Substitutions in a minibinder against an MmcQ/YjbR family protein

Glutamate is the signature residue of the site examined here, recurring along two helices of an MmcQ/YjbR family DNA-binding protein from Actinomycetota. The binder is a helical miniprotein of 69 residues.

Target sequence: MPNWDDVVRIGSGLPEVEESTWYRTPSLKVRGKGFARLRTEDSAPDTGLVLMCSLEEKEALLASGDPAFFTTPHYDGYGAILVDLDRVDPQQLAELVEEAWRRKAPATVVRHHDG

Starting binder: MELLRHLRVLRKEGLSEKGRRAAMRMYVKAVKEGLVEELLEIMSDPERAFREIREFLKREAAEAEEENQ

Computed backbone of the complex, before any changes:
């Protein structure tokens, strides 16, 4: 099952990504913009993950019926999806981490990555 | 979610961010209507996918104009 080290490995393969912290939580940033962080909130497990995403993608993920994806009232209307690392398919995790990076990276960085 | 794999391919074939967000809305609608397998089949074929996404966007635009009347 995936963990934060796997998220870091995936993110480190993307351009201009740095590992950082956000209010004492592990995070990934691109050019100073956070796109992934490990949850520290009201939940017990360290395997909780917050990924930036569009509201459209959030709605689709929640509609899919996959229990790995969820939200809380704190995140209502906010462009982030919560991911249960104990349940998420590793291939889907990799895809979502790249999408989160893509949403926060400068357009020039994204275009260079896409070739 | 199988849609993600198809959308990755479609991006390489030229799908815009606007088109990608539209495909996400199409997926939510397909869930509600029980047509997810049909949508996934369409999205697995880039030519069909681009056509259907364009038509979906046209229908949304037409509906938005009706609401303004």
């Amino acid at each position: 099952m995936p963990n934060w080290d796997d998220v870091v490995r995936i993110g480190s393969g993307l351009p201009e990504v740095e590992e950082s912290t956000w209010y004492r939580t592990p995070s990934l940033k691109v050019r100073g913009k956070g796109f992934a962080r490990l949850r520290t909130e009201d939940s017990a497990p360290d395997t909780g993950l917050v990924l930036m995403c569009s509201l459209e993608e959030k709605e689709a993920l929640l509609a899919s019926g996959d229990p790995a994806f969820f939200t809380t009232p704190h995140y209502d209307g906010y462009g982030a999806i919560l991911v249960d690392l104990d349940r998420v398919d590793p291939q889907q995790l990799a895809e979502l981490v790249e999408e989160a990076w893509r949403r926060k990276a400068p357009a020039t960085v994204v275009r260079h990555h896409d070739g | 979610m199988e849609l993600l794999r198809h959308l990755r391919v479609l991006r390489k074939e030229g799908l815009s961010e606007k088109g990608r967000r539209a495909a996400m809305r199409m997926y939510v609608k397909a869930v509600k209507e029980g047509l997810v397998e049909e949508l996934l089949e369409i999205m697995s074929d880039p030519e069909r996918a681009f056509r259907e996404i364009r038509e979906f966007l046209k229908r949304e635009a037409a509906e938005a104009e009706e609401e303004n009347q």

Every structure and effect described here comes from computational prediction, and none is measured. Each design is made from the best one so far, called the parent sequence, and is compared with it. All substitutions are in the binder.

The first design is M1L+V28A, which changes the N-terminal residue and shortens a side chain on helix 2. The starting binder has no reliable placement on the target, so neither old residue has known contacts. The design ranks worse. Its own placement is also uncertain, leaving no structural explanation.

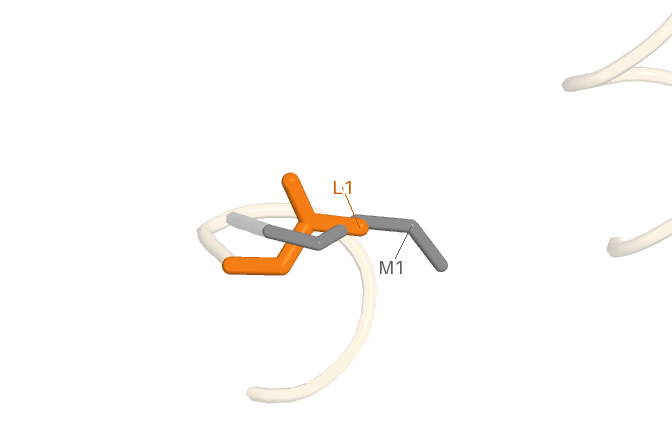
M1L, with the old binder laid onto the new pose; in close-ups the old side chain is gray, the new one orange and any nearby target residues blue. In every panel, a dashed line is a polar contact in that particular model; a bond that most other predictions lack is treated as absent in the text.

L4E+Y27S puts an acid in place of a leucine on helix 1 and a small serine in place of a tyrosine on helix 2. Computed binding goes down, and no dependable pose emerges. Losing two large side chains may leave less hydrophobic surface to bury.

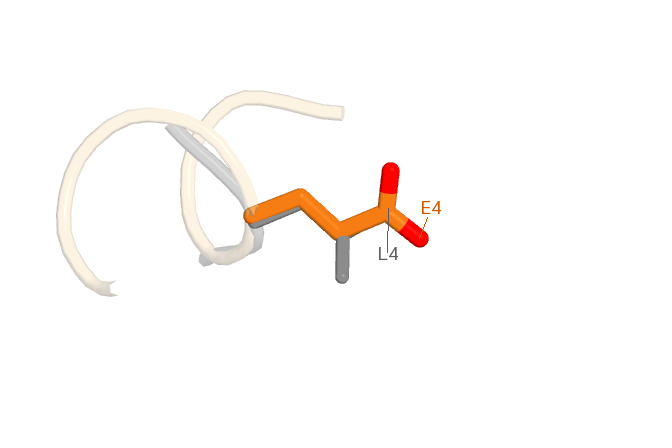
L4E, with the old binder laid onto the new pose and no target residue near enough to draw.

E17K+Y27L reverses a charge on helix 2 and gives position 27 an aliphatic side chain. The pair is predicted to be deleterious, and the docking stays unresolved. Both replacements of Y27 come with another substitution, so its own contribution is unclear.

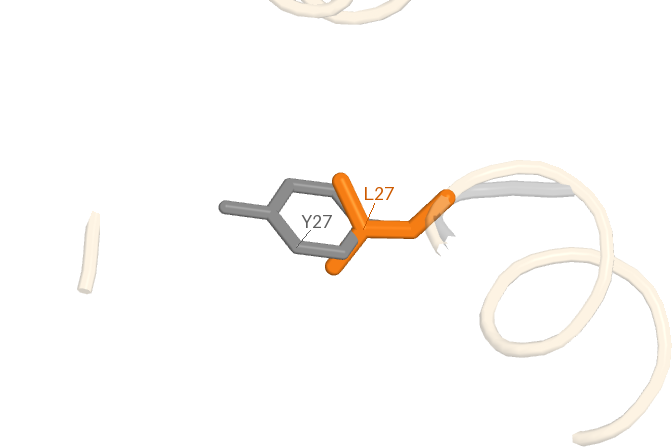
Y27L, with the old binder superposed on the new pose.

E2D+E17F shortens an acid on helix 1 and tries an aromatic ring at position 17. It ranks worse than the parent sequence. With no trustworthy complex, contacts cannot say why.

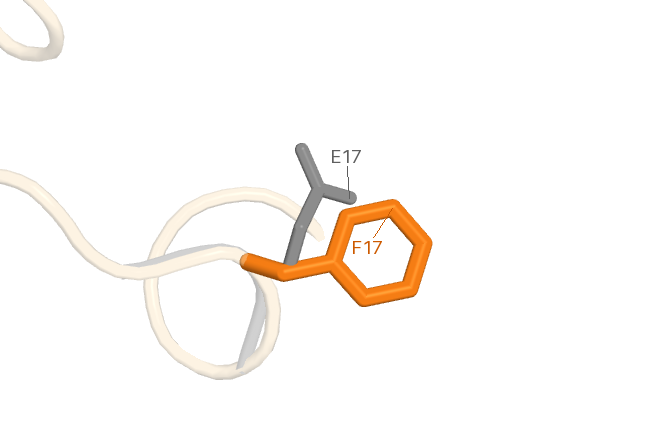
E17F, with the old binder overlaid on the new pose.

R5K+R20S keeps the positive charge at position 5 on helix 1 and removes it at position 20 on helix 2. This is predicted to be harmful, and the starting binder remains the parent sequence. Giving up an arginine could be costly against an acidic surface, but the placement is too uncertain to confirm that.

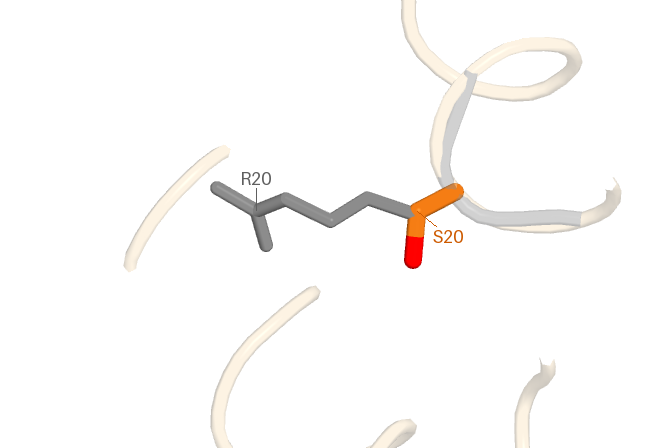
R20S, with the old binder laid onto the new pose.

M24F+E55K exchanges a flexible methionine on helix 2 for a rigid ring and reverses a charge on helix 4. Neither old residue has an assignable partner. Computed binding goes up sharply, and this design becomes the parent sequence.

The binder now has a defined pose, in which F24 lies against target E56, E57 and A60. A small alanine leaves room for a ring, while the methylene groups of neighboring glutamates offer it nonpolar surface. K55 makes no lasting contact with the target. F24 is therefore the likelier cause, although the charge reversal may help at a distance and the two are not tested separately.

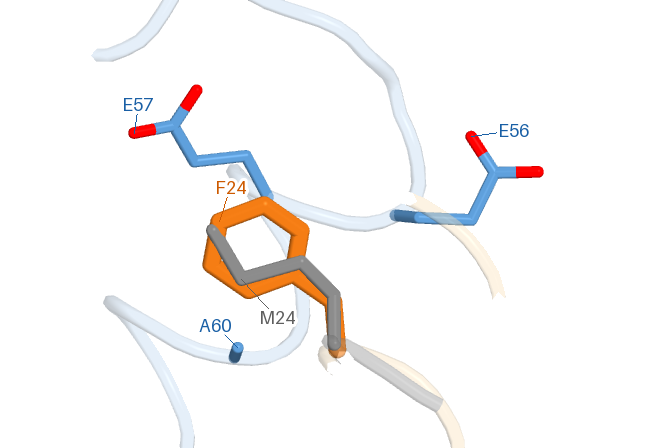
M24F with target residues E56, E57 and A60.

R8Y+V28K alters both contacting helices. In the parent sequence, binder R8 rests on target E95 and forms a salt bridge with it, and binder V28 sits against target E59 and A60. The design ranks far worse and is dropped.

Y8 lies against target E95 and E98 and hydrogen bonds to E98, while K28 pairs with target E59 but lacks the valine's packing. Binder L4, E17 and R21 also gain contacts with target L61, R103 and S54, respectively. These additions apparently cannot repay the loss of the arginine's salt bridge, the nonpolar cover over A60, or both.

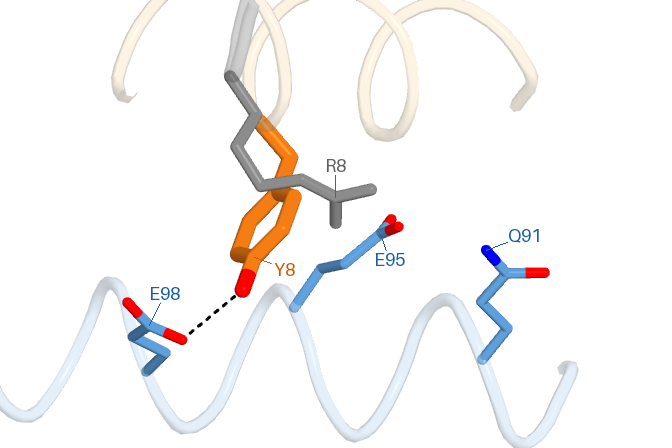
R8Y with target residues Q91, E95 and E98.

E13R+R59K changes residues on helices 1 and 4 that have no consistent contact with the target. It is predicted to be beneficial, and both substitutions are carried forward. The new side chains find no steady partner either, and binder R8 loses its packing against target E95, so contacts do not explain the gain. One possibility is that the more positive net charge suits the acidic site.

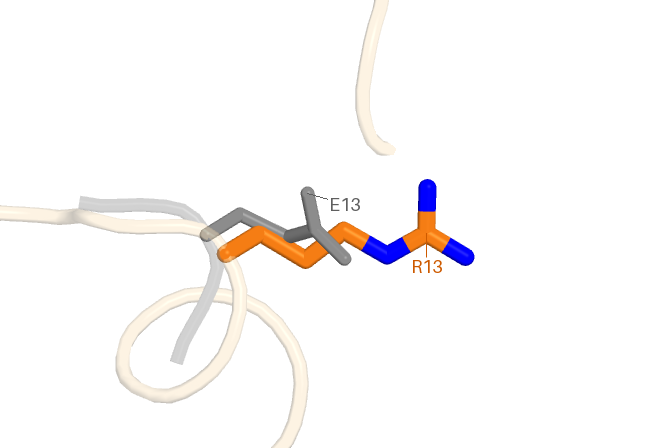
E13R, with no target residue near enough to draw.

M1F+R11Y introduces two aromatic rings. Binder M1 lies against target A60, L61 and S64, with a backbone hydrogen bond to Q92. On helix 1, R11 forms a salt bridge with target E99 and leans on target R102 despite their like charges. Computed binding goes down steeply, so the parent sequence stands.

F1 reproduces the methionine's contacts, whereas Y11 keeps only the packing against R102. The missing bridge to E99 is the most visible explanation, though a poorer fit at position 1 cannot be excluded.

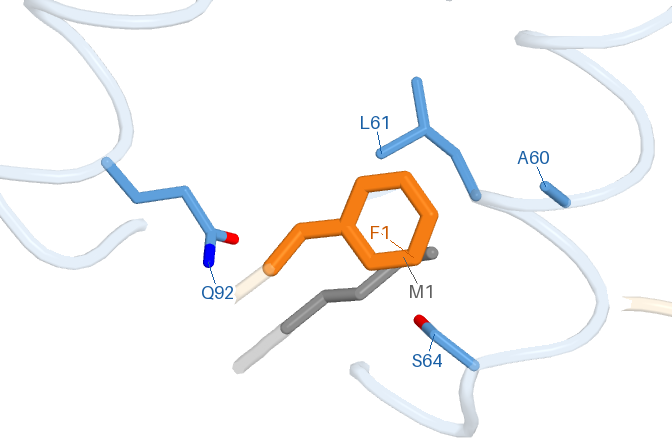
M1F with target residues A60, L61, S64 and Q92.

R21K+E33K makes two changes on helix 2. Binder R21 touches target E56 and sits near the positive charge of target R103, while E33 has no regular partner. The design ranks better and becomes the parent sequence. K21 keeps the contact with E56 without the close approach to R103, and K33 stays out of the interface. Less local repulsion, a more positive binder, or both could account for the gain.

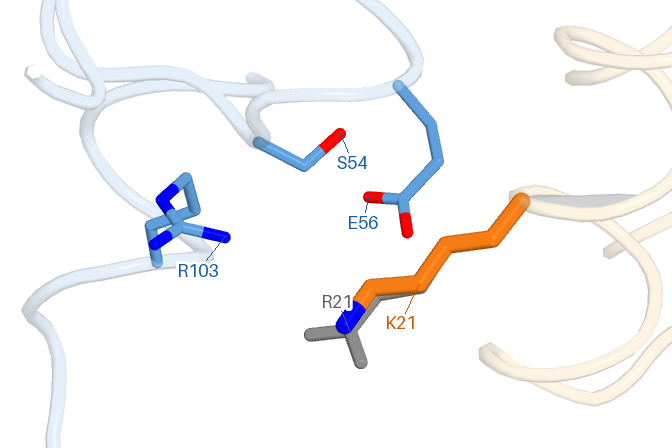
R21K with target residues S54, E56 and R103.

M1L+R25L replaces the methionine that covers target A60 and L61, along with a helix 2 arginine that forms a salt bridge with target E56. The pair is predicted to be strongly deleterious and is not kept. L1 preserves the packing and the backbone hydrogen bond to target Q92. L25 still reaches E56 but cannot pair with its charge, which points to the lost salt bridge as the probable cost.

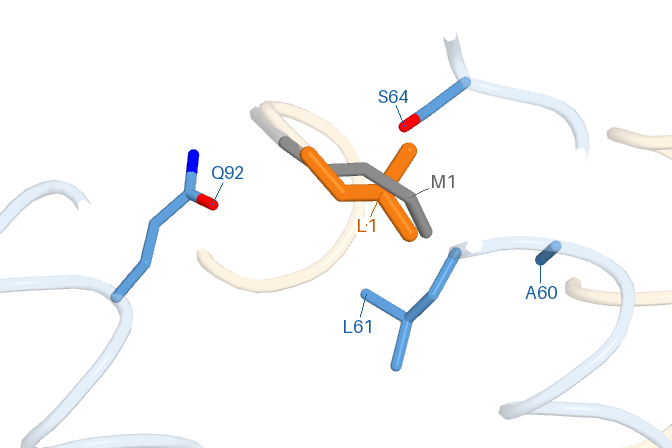
M1L with target residues A60, L61, S64 and Q92.

K21R+V31L restores arginine where the lysine touches target E56, and enlarges a helix 2 valine that only grazes target A63. It ranks far below the parent sequence. R21 contacts target S54 and E56, L31 settles against A63, and binder R8 gains a salt bridge with target E95. These added contacts do not explain the drop. The result fits a preference for lysine at position 21, but the extra bulk at position 31 could equally be responsible.

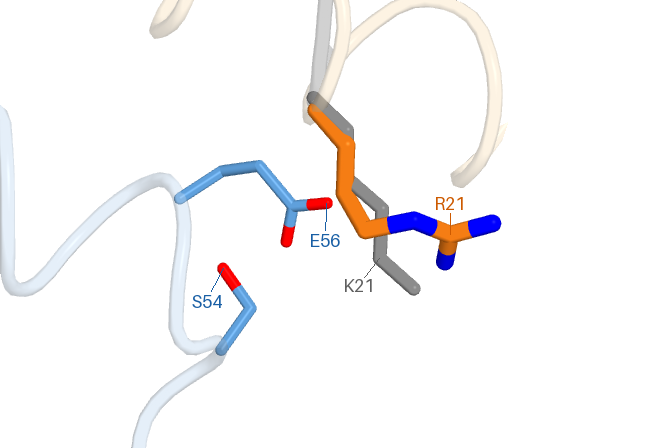
K21R with target residues S54 and E56.

R11A+K21L removes two positive charges: the arginine that meets target E99 and R102, and the lysine beside target E56. Computed binding goes down by a wide margin, and the design is set aside. A11 is too short to hold any contact, while L21 still lies against E56. As with R11Y, the bridge to E99 disappears, suggesting that it matters, although neutralizing position 21 may add to the loss.

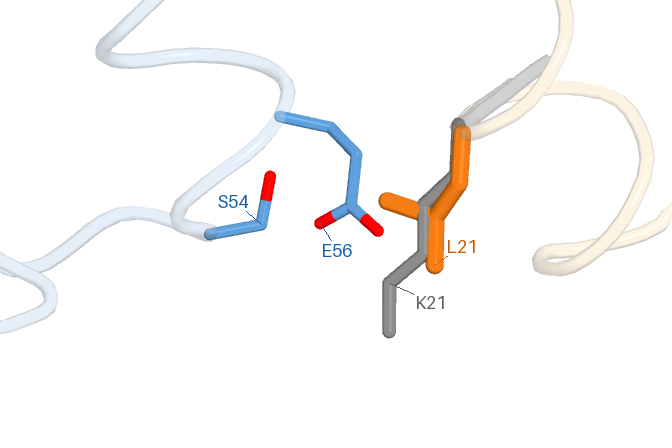
K21L with target residues S54 and E56.

R11D+F24L places an acid where the arginine pairs with target E99, and a leucine where the ring covers target E56, E57 and A60. The combination is predicted to be very harmful, leaving the parent sequence unchanged.

D11 has no stable contact, and L24 touches the two glutamates but misses A60. The effects spread: binder M1 loses its hydrogen bond to target Q92, and binder R20 loses both its salt bridge with target E57 and its packing against E99. Binder R5 and R8 form new bridges to target E95 and E99, respectively. Charge repulsion and a smaller anchor may together shift the interface into a poorer arrangement.

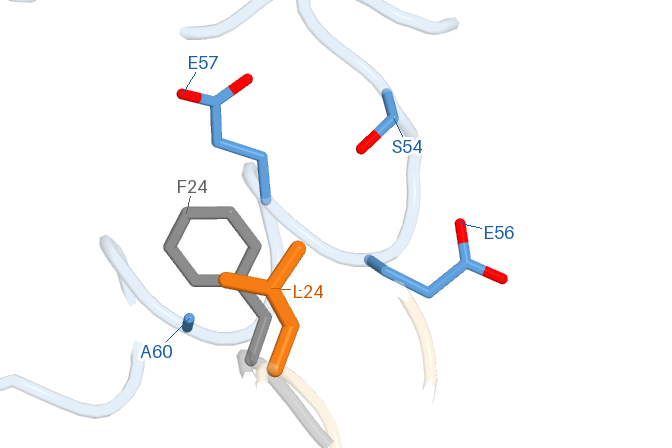
F24L with target residues S54, E56, E57 and A60.

R5N+F24D neutralizes an arginine that just brushes target E95 and puts a carboxylate in place of the ring over target E56, E57 and A60. This design ranks far worse and is discarded. The binder no longer has a reliable placement at all. Aspartate would remove the ring's packing and face two negative neighbors, making F24D the more plausible cause.

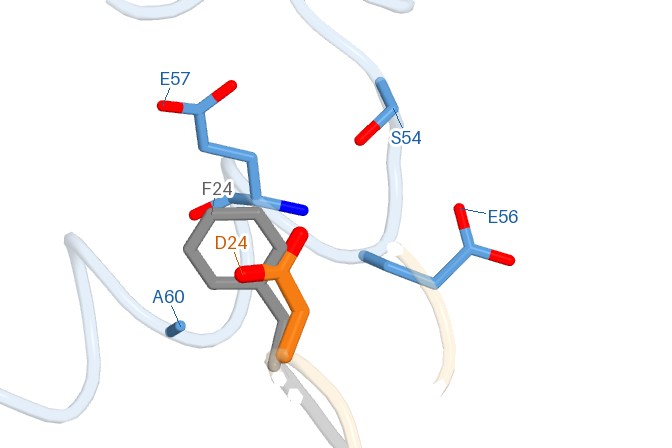
F24D, with the variant laid onto the earlier design's pose beside target residues S54, E56, E57 and A60.

R5A+R25H trims the same marginal arginine near target E95 and replaces the one paired with target E56. Computed binding goes down, and neither substitution is kept. A5 remains at the fringe of E95, and binder R8 gains a bridge to that glutamate. H25 touches E56 without a salt bridge, as expected of a side chain that is mostly uncharged at neutral pH. Together with R25L, this suggests that position 25 needs charge as well as contact.

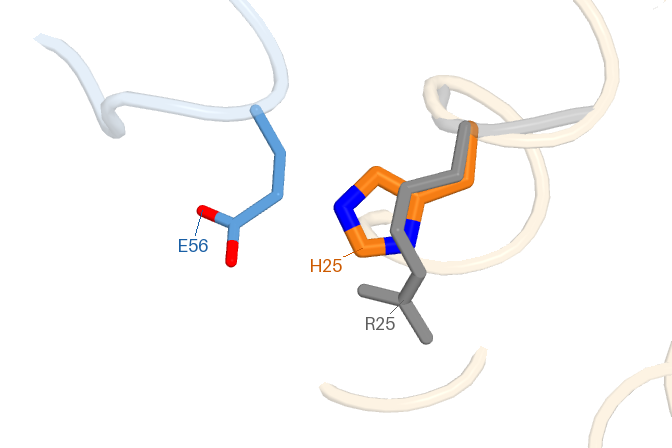
R25H with target residue E56.

The best design overall is E13R+R21K+M24F+E33K+E55K+R59K. It ranks far better than the starting binder, and its interface is predicted with confidence.

Final binder: MELLRHLRVLRKRGLSEKGRKAAFRMYVKAVKKGLVEELLEIMSDPERAFREIRKFLKKEAAEAEEENQ

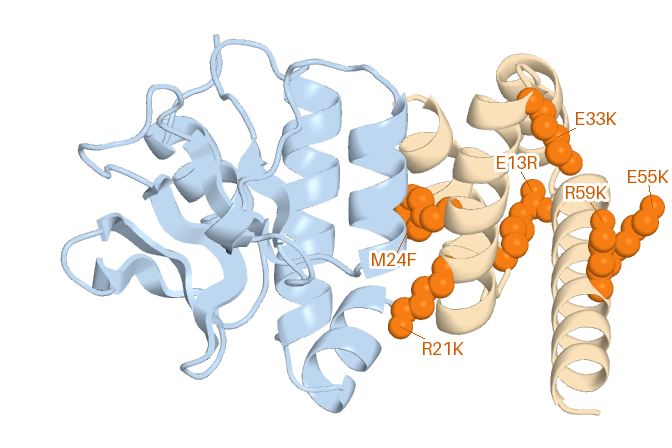
The final complex, with the target pale blue, the binder pale orange and the side chains that differ from the start as orange spheres.

The predictions favor a binder that covers target A60 with nonpolar side chains and meets the surrounding glutamates with long, basic ones. On helix 2, that means an aromatic F24 over target E56, E57 and A60, a compact V28 against E59 and A60, and Y27 against A60 and S64. Binder M1 extends this patch to target L61 and hydrogen bonds through its backbone to Q92, while binder L4 rests on target L96.

Arginines supply the modelled salt bridges: binder R11 to target E99, R20 to E57 and E99, R25 to E56, and R8 to E98. In the final complex R8 also lies against target E95. Lysine appears preferable at binder position 21, near target R103. Every improving design also turns a glutamate outside the interface into a basic residue, though no substitution is tested alone.

The predictions argue against a smaller or acidic residue at position 24, against removing the positive charge at positions 8, 11 or 25, and against trading the packing of V28 for a charge. Extra contacts alone are a poor guide, since several designs gain them while computed binding goes down.